# Antibody substitutions at the surface of a WYL domain-containing protein

This site poses a problem of mixed chemistry. Arginine and lysine lie beside acidic residues and exposed hydrophobic side chains, so a binder must cover nonpolar surface while satisfying the charges it shields from water. The target is a WYL domain-containing protein from Alphaproteobacteria, possibly a single domain of it, and the binder is an antibody Fv. All structures and effects described here are computed, and none is confirmed by experiment.

Target sequence: MTFYTIKEAIRAGCRLKLSLPDSERIVEPHVLGRDRRGKTLLRAYQVSGPADDGAPWKVFDVDRIEHAVENGGRFDHPRPGYRPNDRSMTGGIIERL

Starting Fv: VH: EVQLQQSGPELVKPGASVKISCKASGYDFMRSSMHWVKQSHGKSLEWVGYTRAIGNGVGYNQKFKSKATLTLDNSSRTAYMELRSLTSEDSAVYYCVRDYFSPSSTDRFYWGQGTTLTVSS VL: DIKMTQSPSSMYASLGERVTITCKASQGIYDDLSWFQQKPGKSPKTLIYRASNLKDGVPSRFSGSGSGQDYSLTISSLEYEDMGIYYCLQDFTAPYTFGAGTKLELK

Co-folded model of the target and the binder:
């Protein structure tokens, strides 16, 4: 299940390949949480994939992720700009680095 | 084979500090986190916090943030918990607990043997 | 913080009896629940992880079930070696929290 794969990857500091309907990307998952309505969100640092706006920090709707798999090894440190208390996760933080 | 070797029992006076160690072997230390658990009165279990080898990650149960300091020495594969300003309420058995992430693993948590701390005047 | 309400706090059971212990979480925990057994003077041992997965080497008479907020540990036919204290743990969100424990004693 994608949710468990993401949660465990945060705990282990593992990069993920995320497959969305229109794209694939390699990310470093940092924060898993929920918004006010209970939608599950992933804050991740994109290390490869679509170059949409040059901003490497992305927020994903976990329900739109079709597949998540460990890919691209481990990351040793949070990326610059990491906020452990991610305030966009207004429904609470599930897992973080 | 997985091993967690905790430091021996401690008898200390109120107001002192103590540092409990947990040496790990037999698994990929970098794919794991080390958690600490307090067991009071032989029953009550409380999660203290964790350290992760990756990312210098550390997190605390807020209840213990002013009491405990958790550190990790990757080169010796040893986790540490320092408890400060000890009172009789800190008397307990403290466990290190390894959590291990692997898609193929059916075993997550492995408990150390425990370290008994007695705080007595 | 997620409160884990474990029931019963203690019980007596006979050899061969089916035993069920429950944990109720104060919110949904997405099957991030483990069961542990602790015998006197020993450290806890893992029985079940992620609600229903039996750890390697644990006897098949143990099983876990449940979802959302409601979870159960079942021993299908109680044996002498099953005496001890049983705990659940949620590791869905920090702080991770344990149930208060269930002491299982031979009748």
């Amino acid at each position: 299940m994608t949710f468990y794969t993401i949660k465990e990857a945060i705990r282990a500091g593992c990069r993920l390949k995320l497959s969305l309907p229109d794209s694939e990307r390699i990310v470093e998952p940092h924060v898993l949480g929920r918004d006010r309505r209970g939608k599950t969100l992933l804050r991740a640092y994109q290390v490869s994939g679509p170059a949409d706006d040059g901003a490497p920090w992305k927020v994903f709707d976990v329900d739109r992720i079709e597949h998540a798999v460990e890919n691209g090894g481990r990351f040793d440190h949070p990326r610059p700009g990491y906020r452990p208390n991610d305030r966009s996760m207004t429904g609470g933080i599930i897992e973080r680095l | 084979e997985v091993q967690l070797q905790q430091s021996g029992p401690e008898l200390v006076k109120p107001g002192a500090s103590v540092k409990i160690s947990c040496k790990a072997s037999g698994y990929d230390f970098m794919r794991s986190s080390m958690h600490w658990v307090k067991q009071s009165h032989g029953k009550s279990l409380e999660w203290v916090g964790y350290t992760r080898a990756i990312g210098n990650g550390v997190g605390y149960n807020q209840k213990f943030k002013s009491k405990a300091t958790l550190t990790l020495d990757n080169s010796s594969r040893t986790a540490y918990m320092e408890l400060r300003s000890l009172t009789s309420e800190d008397s307990a058995v403290y466990y290190c607990v390894r959590d291990y992430f692997s898609p193929s693993s059916t075993d997550r948590f492995y408990w150390g043997q425990g370290t008994t701390l007695t705080v007595s005047s | 913080d997620i409160k884990m309400t474990q029931s019963p706090s203690s019980m007596y059971a006979s050899l061969g009896e089916r035993v069920t212990i429950t944990c109720k979480a104060s919110q949904g925990i997405y099957d991030d629940l483990s069961w542990f057994q602790q015998k006197p003077g020993k450290s806890p041992k893992t029985l079940i992880y992620r609600a229903s997965n039996l750890k390697d080497g644990v006897p098949s008479r143990f099983s876990g079930s449940g979802s959302g907020q409601d979870y159960s540990l079942t021993i299908s036919s109680l044996e002498y070696e099953d005496m001890g204290i049983y705990y659940c743990l949620q590791d869905f969100t920090a702080p991770y929290t344990f149930g208060a424990g269930t002491k299982l004693e031979l009748k």

Numbering is sequential along each chain. Antibody residues are labelled heavy or light, and unlabelled residues belong to the target. Initially, heavy CDR-H1 and CDR-H2 face R74 and D76, the light chain covers F3, Y4 and I94, and both chains meet R11. Each mutant is built on and compared with the best design so far, and its substitutions are carried forward only where stated.

## CDR-H2 and the light-chain loops

For the heavy Y50K + heavy N56D + light R50Y mutant, binding probably deteriorates sharply. Originally, heavy Y50 grazes R96 and L97, light R50 grazes Y4, and heavy N56 has no stable partner. The mutant adds charges to CDR-H2 and removes one from CDR-L2, but it yields no reliable pose, so contacts cannot explain the loss.

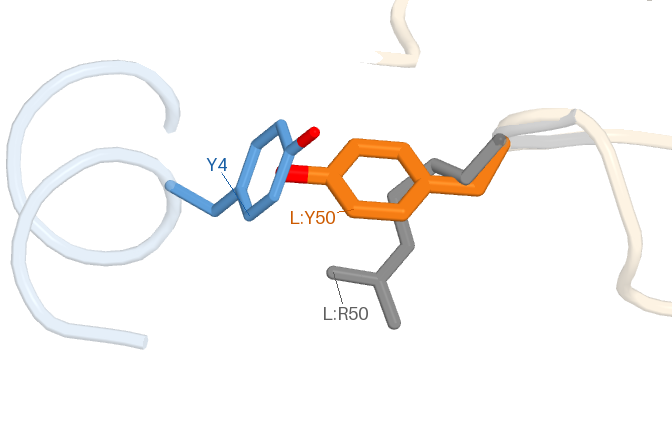
Light R50Y near Y4, overlaid on the earlier pose, with the old side chain gray, the new one orange and target residues blue. In every panel, a dashed line is a polar contact in that particular model; a bond that most other predictions lack is treated as absent in the text.

Heavy I54Y + heavy R108K + light D31N brings a predicted gain in complex formation. In CDR-H2, heavy I54 rests on R74 and D76, whereas tyrosine covers A12, G13, D76 and L97 and hydrogen bonds to the F75 backbone. Heavy K108 remains near the like-charged R11, and light N31 gives up a faint contact with Y4. Backbone hydrogen bonds to R11, R74 and D76 disappear, so the tyrosine's wider reach is a plausible, though not isolated, source of the gain. All three substitutions are carried forward.

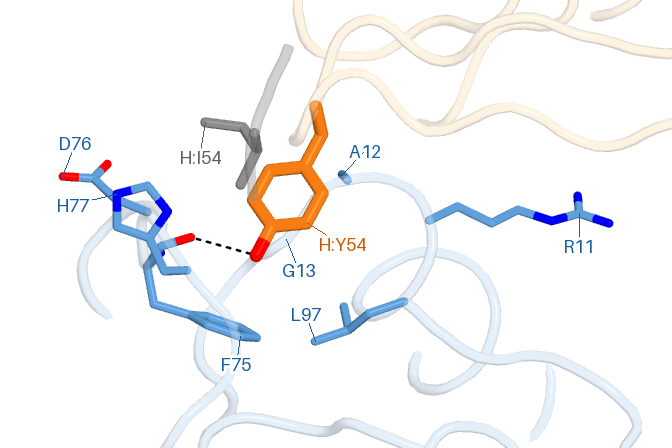
Heavy I54Y with A12, G13, F75, D76 and L97.

With heavy Y54N + heavy F101W + light T93G, modelled binding drops steeply. The substitutions shrink the ring covering A12 and G13, enlarge the CDR-H3 ring against R11 and A12, and remove the CDR-L3 side chain touching I94. No dependable pose emerges to separate their effects.

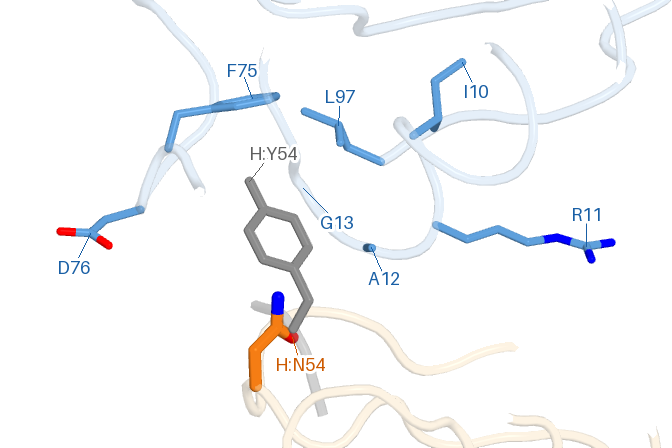
Heavy Y54N overlaid on the earlier pose, near A12, G13, F75 and L97.

The interaction made by the heavy M30T + light R50Y + light T93F mutant is predicted to gain strength. Heavy M30 only brushes A12 and R74, while threonine hydrogen bonds to R74 through backbone and side chain. Light Y50 keeps the packing on Y4 and adds a hydrogen bond to E8. Light F93 extends the contact with I94 across G92 and I93, as suits a broad nonpolar ring. CDR-L3 loses backbone hydrogen bonds to K7 and R11, but all three substitutions are retained. Light R50Y also appears in the first mutant, so a combination's loss need not condemn each member.

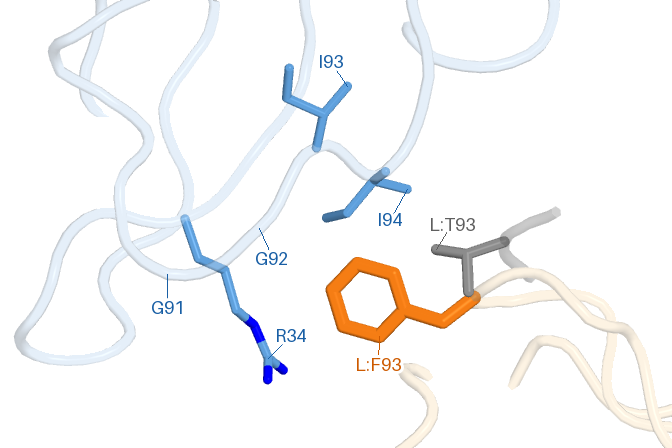
Light T93F with R34, G92, I93 and I94.

## CDR-H3 and the surrounding aromatic residues

For heavy R31S + heavy Y100G + light F92G, binding probably weakens. Heavy S31 loses the arginine's salt bridge to E70, and heavy G100 loses a marginal contact with E8. Light F92 lies against F3, R34 and I94, whereas glycine makes a backbone hydrogen bond to R15 in an altered pose. Removing both a charge pair and an aromatic anchor may let the Fv shift.

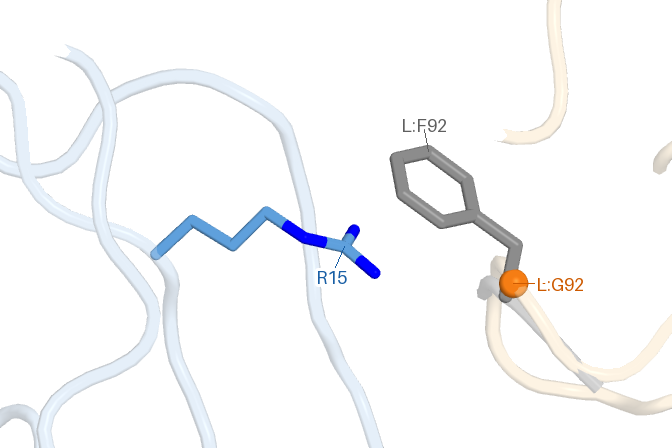
Light F92G near R15, with the earlier binder overlaid on the new pose.

The computed consequence of heavy F101Y + heavy S102I + light Y30H is a large loss. Heavy Y101 covers E8, R11 and A12 as phenylalanine does, and heavy I102, like serine, only skims E8. In CDR-L1, histidine preserves the contacts with F3 and Y4 but lacks the tyrosine's hydrogen bond to T40. Heavy Y54 gains a bond to D76, and these modest changes hardly explain so large an effect.

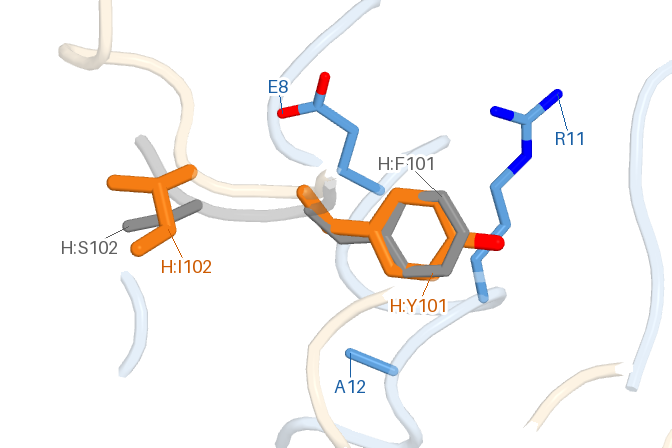
Heavy F101Y + heavy S102I with E8, R11 and A12.

With light D32N + light Y50D + light F92Y, predicted binding falls markedly. The mutant neutralizes the salt-bridge partner of K7, replaces the ring on Y4 with an acid near E8, and adds a hydroxyl to the ring against F3 and I94. Repulsion from E8 is conceivable, but there is no trustworthy pose to support it.

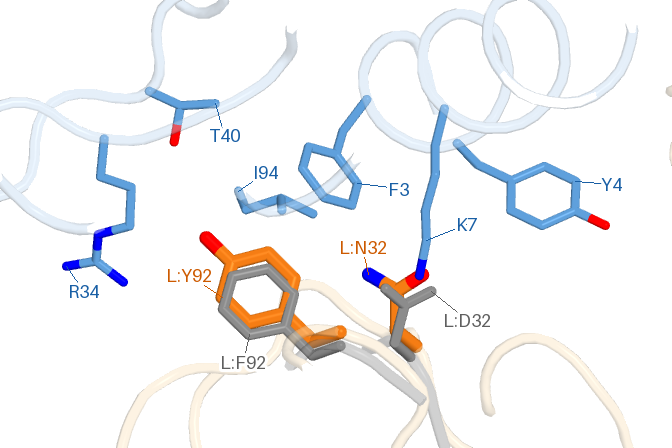
Light F92Y + light D32N with F3, K7, R34 and I94.

The heavy Y54V + heavy F101N + light F93T mutant is expected to bind more weakly. Heavy V54 touches only A12 and D76, losing the tyrosine's reach to L97 and its bond to the F75 backbone. Light T93 retreats to I94 alone. Heavy N101 stays on R11 and A12 and hydrogen bonds to E8, which also gains a salt bridge from heavy K108. These polar additions apparently fail to repay the loss of aromatic surface.

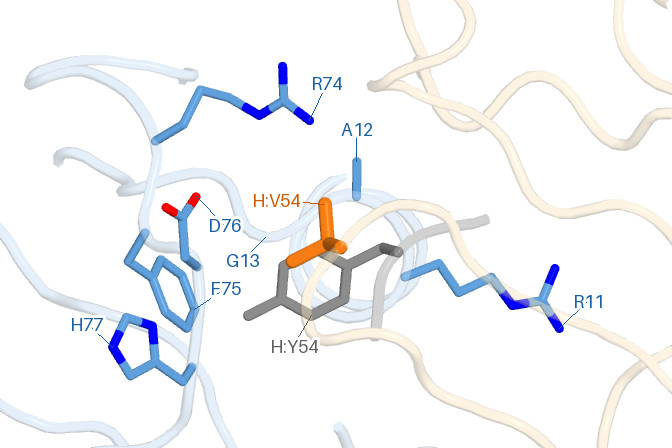
Heavy Y54V with A12, G13, F75 and D76.

For heavy Y54W + heavy F101L + light D91N, binding probably declines. Tryptophan covers much the same patch as tyrosine but bonds to the backbone of R11 instead of F75. Heavy L101 leaves E8, while light N91 preserves the backbone bond to K7. Elsewhere, heavy T30 loses its bonds to R74 and heavy R31 its bridge to E70, suggesting that the new packing displaces CDR-H1.

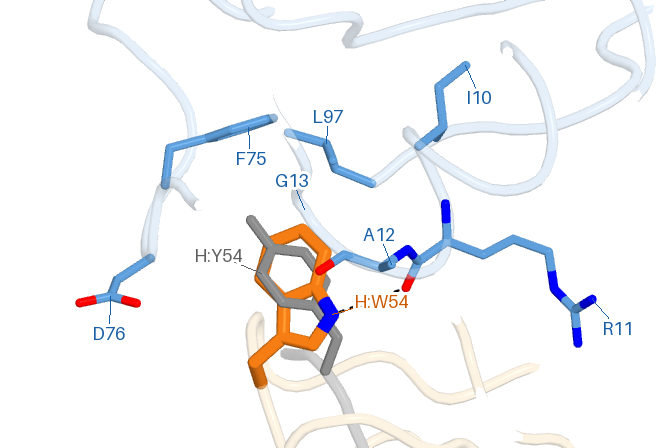
Heavy Y54W with R11, A12, G13, F75 and L97.

Heavy F101Y + heavy P103I + light Y30I carries a predicted loss in complex formation. Heavy Y101 again reproduces the phenylalanine contacts, but heavy I103 abandons the proline's packing on E70. Light I30 holds F3 and Y4 yet has no hydroxyl for T40. Either lost contact could matter, as could the removal of proline's restraint on CDR-H3.

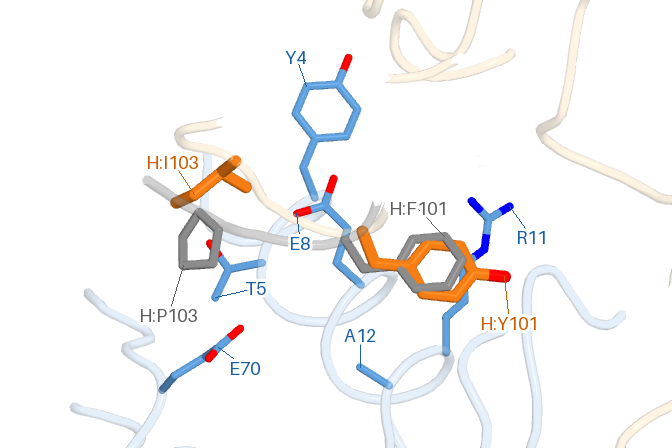
Heavy F101Y + heavy P103I with E8, R11, A12 and E70.

## The margins of the interface and CDR-H1

With light N53Y, modelled binding holds about steady. This CDR-L2 asparagine has no lasting contact, whereas tyrosine rests on M1. Light Y50 also reaches M1 but loses its bond to E8, while CDR-H3 picks up contacts with Y4 and E8. The exchanges may cancel, and the substitution is not kept.

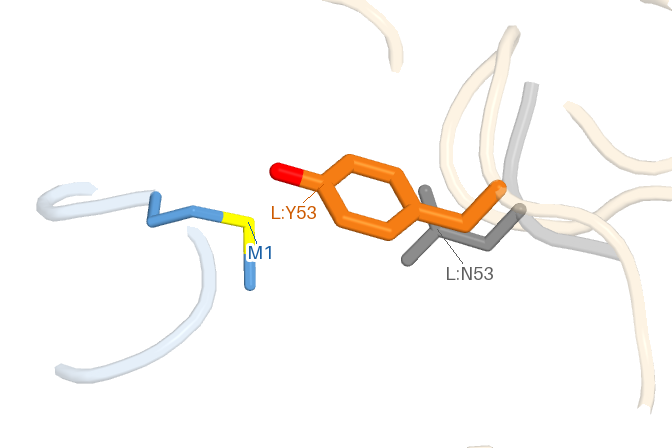
Light N53Y with M1.

The heavy D107Y mutant loses much of its predicted binding strength. Neither aspartate nor tyrosine at this CDR-H3 position makes steady contact with the target, so the interface offers no explanation. The aspartate may help to shape the loop.

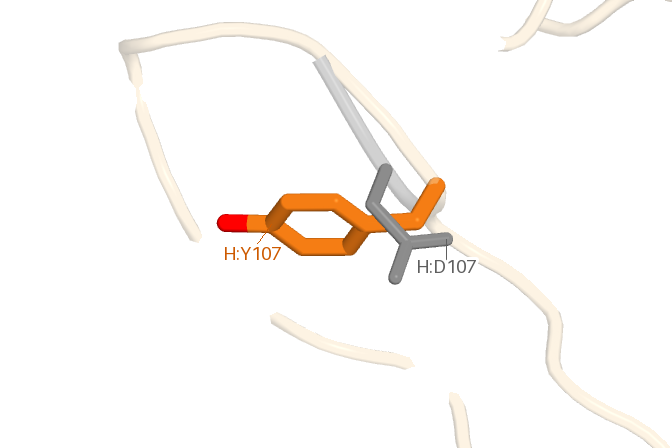
Heavy D107Y, with no target residue close enough to be drawn.

For heavy T30V, binding probably deteriorates greatly. Valine has nearly the shape of threonine, with a methyl in place of the hydroxyl. It still touches R74, but the side-chain and backbone hydrogen bonds vanish, and a new salt bridge from heavy D28 to R74 does not compensate. This single substitution suggests that polar bonding to the arginine matters more than filling the space beside it.

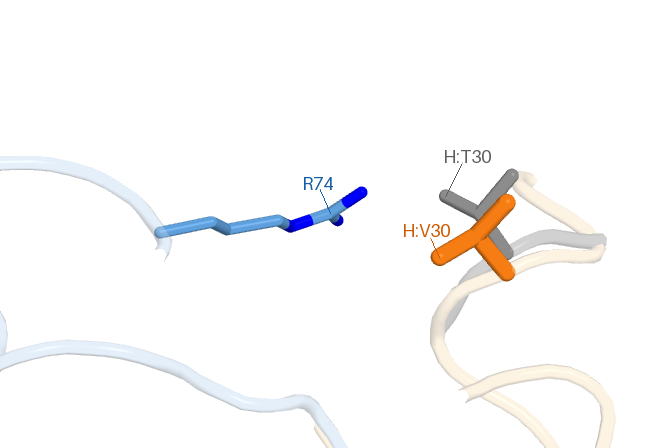
Heavy T30V with R74.

## The target's first helix and adjoining loops

The predicted effect of heavy Y54V + light Y30T + light Y50R is a loss. Heavy V54 now contacts only A12, and light T30 merely grazes F3 and R34, giving up the bonds to Y4 and T40. Light R50 engages Y4 and forms a salt bridge with E8, so the reduced coverage at the other two positions is the likelier cause.

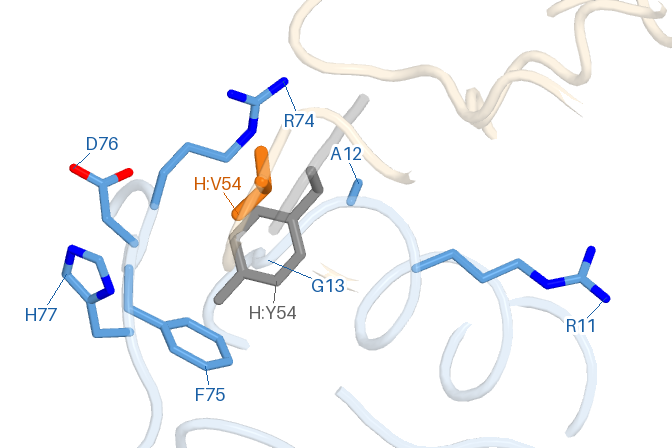
Heavy Y54V with R11, A12, G13 and F75.

With heavy T30I + heavy Y54D + heavy S102F, computed binding drops sharply. Isoleucine removes the hydroxyl that serves R74, aspartate puts a charge where a ring covers A12 and L97, and phenylalanine adds bulk near E8. The first change echoes heavy T30V, but without a credible pose the cause remains open.

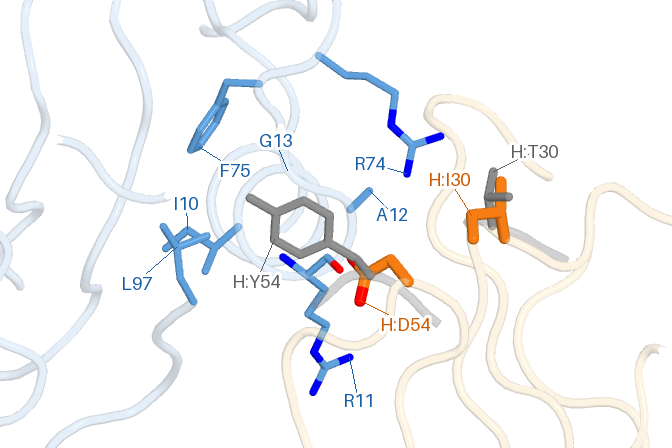
Heavy Y54D + heavy T30I overlaid on the earlier pose, near A12, R74, F75 and L97.

The interaction made by the light D32A mutant is predicted to strengthen. The CDR-L1 aspartate forms a salt bridge with K7, while alanine has no steady contact. Heavy F101 leaves A12, but new packing joins heavy K108 to Y4, light Y30 to T40 and light Y50 to M1. The small side chain may let its neighbours settle closer, and the bridge may not have repaid the cost of stripping water from its charges. That would also fit the earlier loss with light D32N, which is bulkier and came with other changes. Light D32A is carried forward.

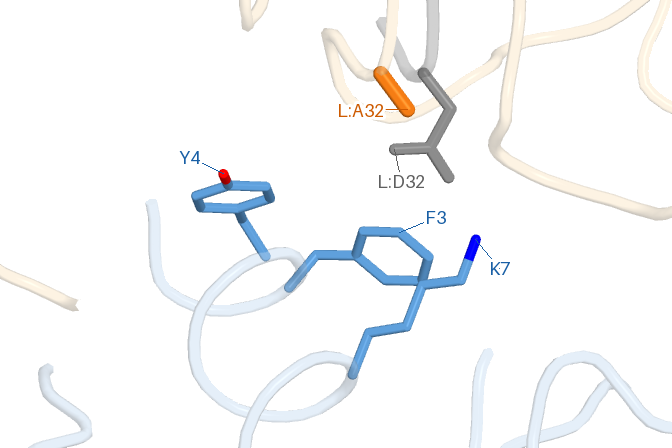
Light D32A with F3, Y4 and K7.

For heavy R52L + light Y50A + light Y96G, binding probably weakens severely. Heavy R52 lies along R11, pairs with E95 and bonds to the R96 backbone, and leucine cannot supply those polar links. Light Y50 covers M1 and Y4, and light Y96 hydrogen bonds to K7 and R11. With both rings also removed, no reliable pose remains, and the loss cannot be apportioned.

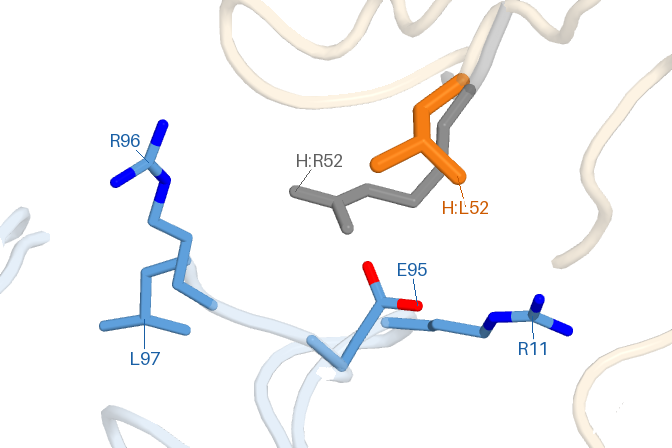
Heavy R52L overlaid on the earlier pose, near R11, E95 and R96.

Heavy F101P + light F92L + light F93Y gives a large predicted loss. Heavy P101 forfeits the packing on E8 and R11, and light L92 keeps F3 and I94 but loses R34. Light Y93 touches only I94, where phenylalanine also spans R34, G92 and I93. CDR-H1 loses its hydrogen bonds to R74 and its bridge to E70, suggesting a disturbance across the interface.

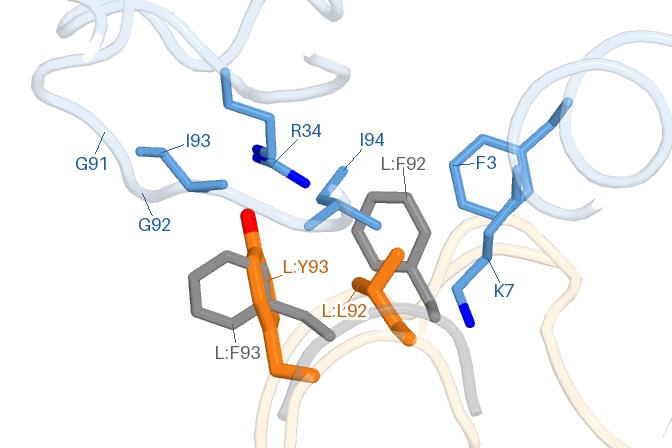
Light F93Y + light F92L with F3, R34, G92, I93 and I94.

## The assembled interface

The best design overall combines heavy M30T + heavy I54Y + heavy R108K with light D31N + light D32A + light R50Y + light T93F. Its interface is confidently modelled, and it is predicted to bind far better than the starting Fv.

Final Fv: VH: EVQLQQSGPELVKPGASVKISCKASGYDFTRSSMHWVKQSHGKSLEWVGYTRAYGNGVGYNQKFKSKATLTLDNSSRTAYMELRSLTSEDSAVYYCVRDYFSPSSTDKFYWGQGTTLTVSS VL: DIKMTQSPSSMYASLGERVTITCKASQGIYNALSWFQQKPGKSPKTLIYYASNLKDGVPSRFSGSGSGQDYSLTISSLEYEDMGIYYCLQDFFAPYTFGAGTKLELK

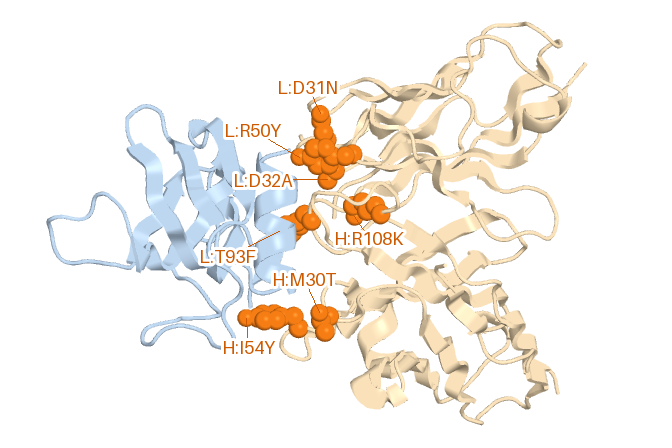
The final complex, with the target pale blue, the binder pale orange and side chains that differ from the start shown as orange spheres.

The predictions favor aromatic coverage secured by well-placed hydrogen bonds. Tyrosine at heavy 54 spans R11, A12, G13 and L97, and phenylalanine at heavy 101 lies on E8 and R11. Phenylalanines at light 92 and 93 cover the patch around F3, R34 and I94, while tyrosines at light 30 and 50 meet T40 and Y4, respectively. The polar framework comprises heavy R31 with E70, heavy R52 with E95, heavy D99 with R11, and light Y96 with K7 and R11. Most of these preferences rest on combined substitutions, and heavy D99 is never varied.

Single substitutions give the firmest guidance. The predictions favor a hydroxyl-bearing threonine at heavy 30 for R74, a small neutral residue at light 32 beside K7, and retention of heavy D107 despite its lack of contacts. They argue against shrinking the interface rings, against assuming that a similar ring will serve equally well, and against treating every salt bridge or added edge contact as a gain.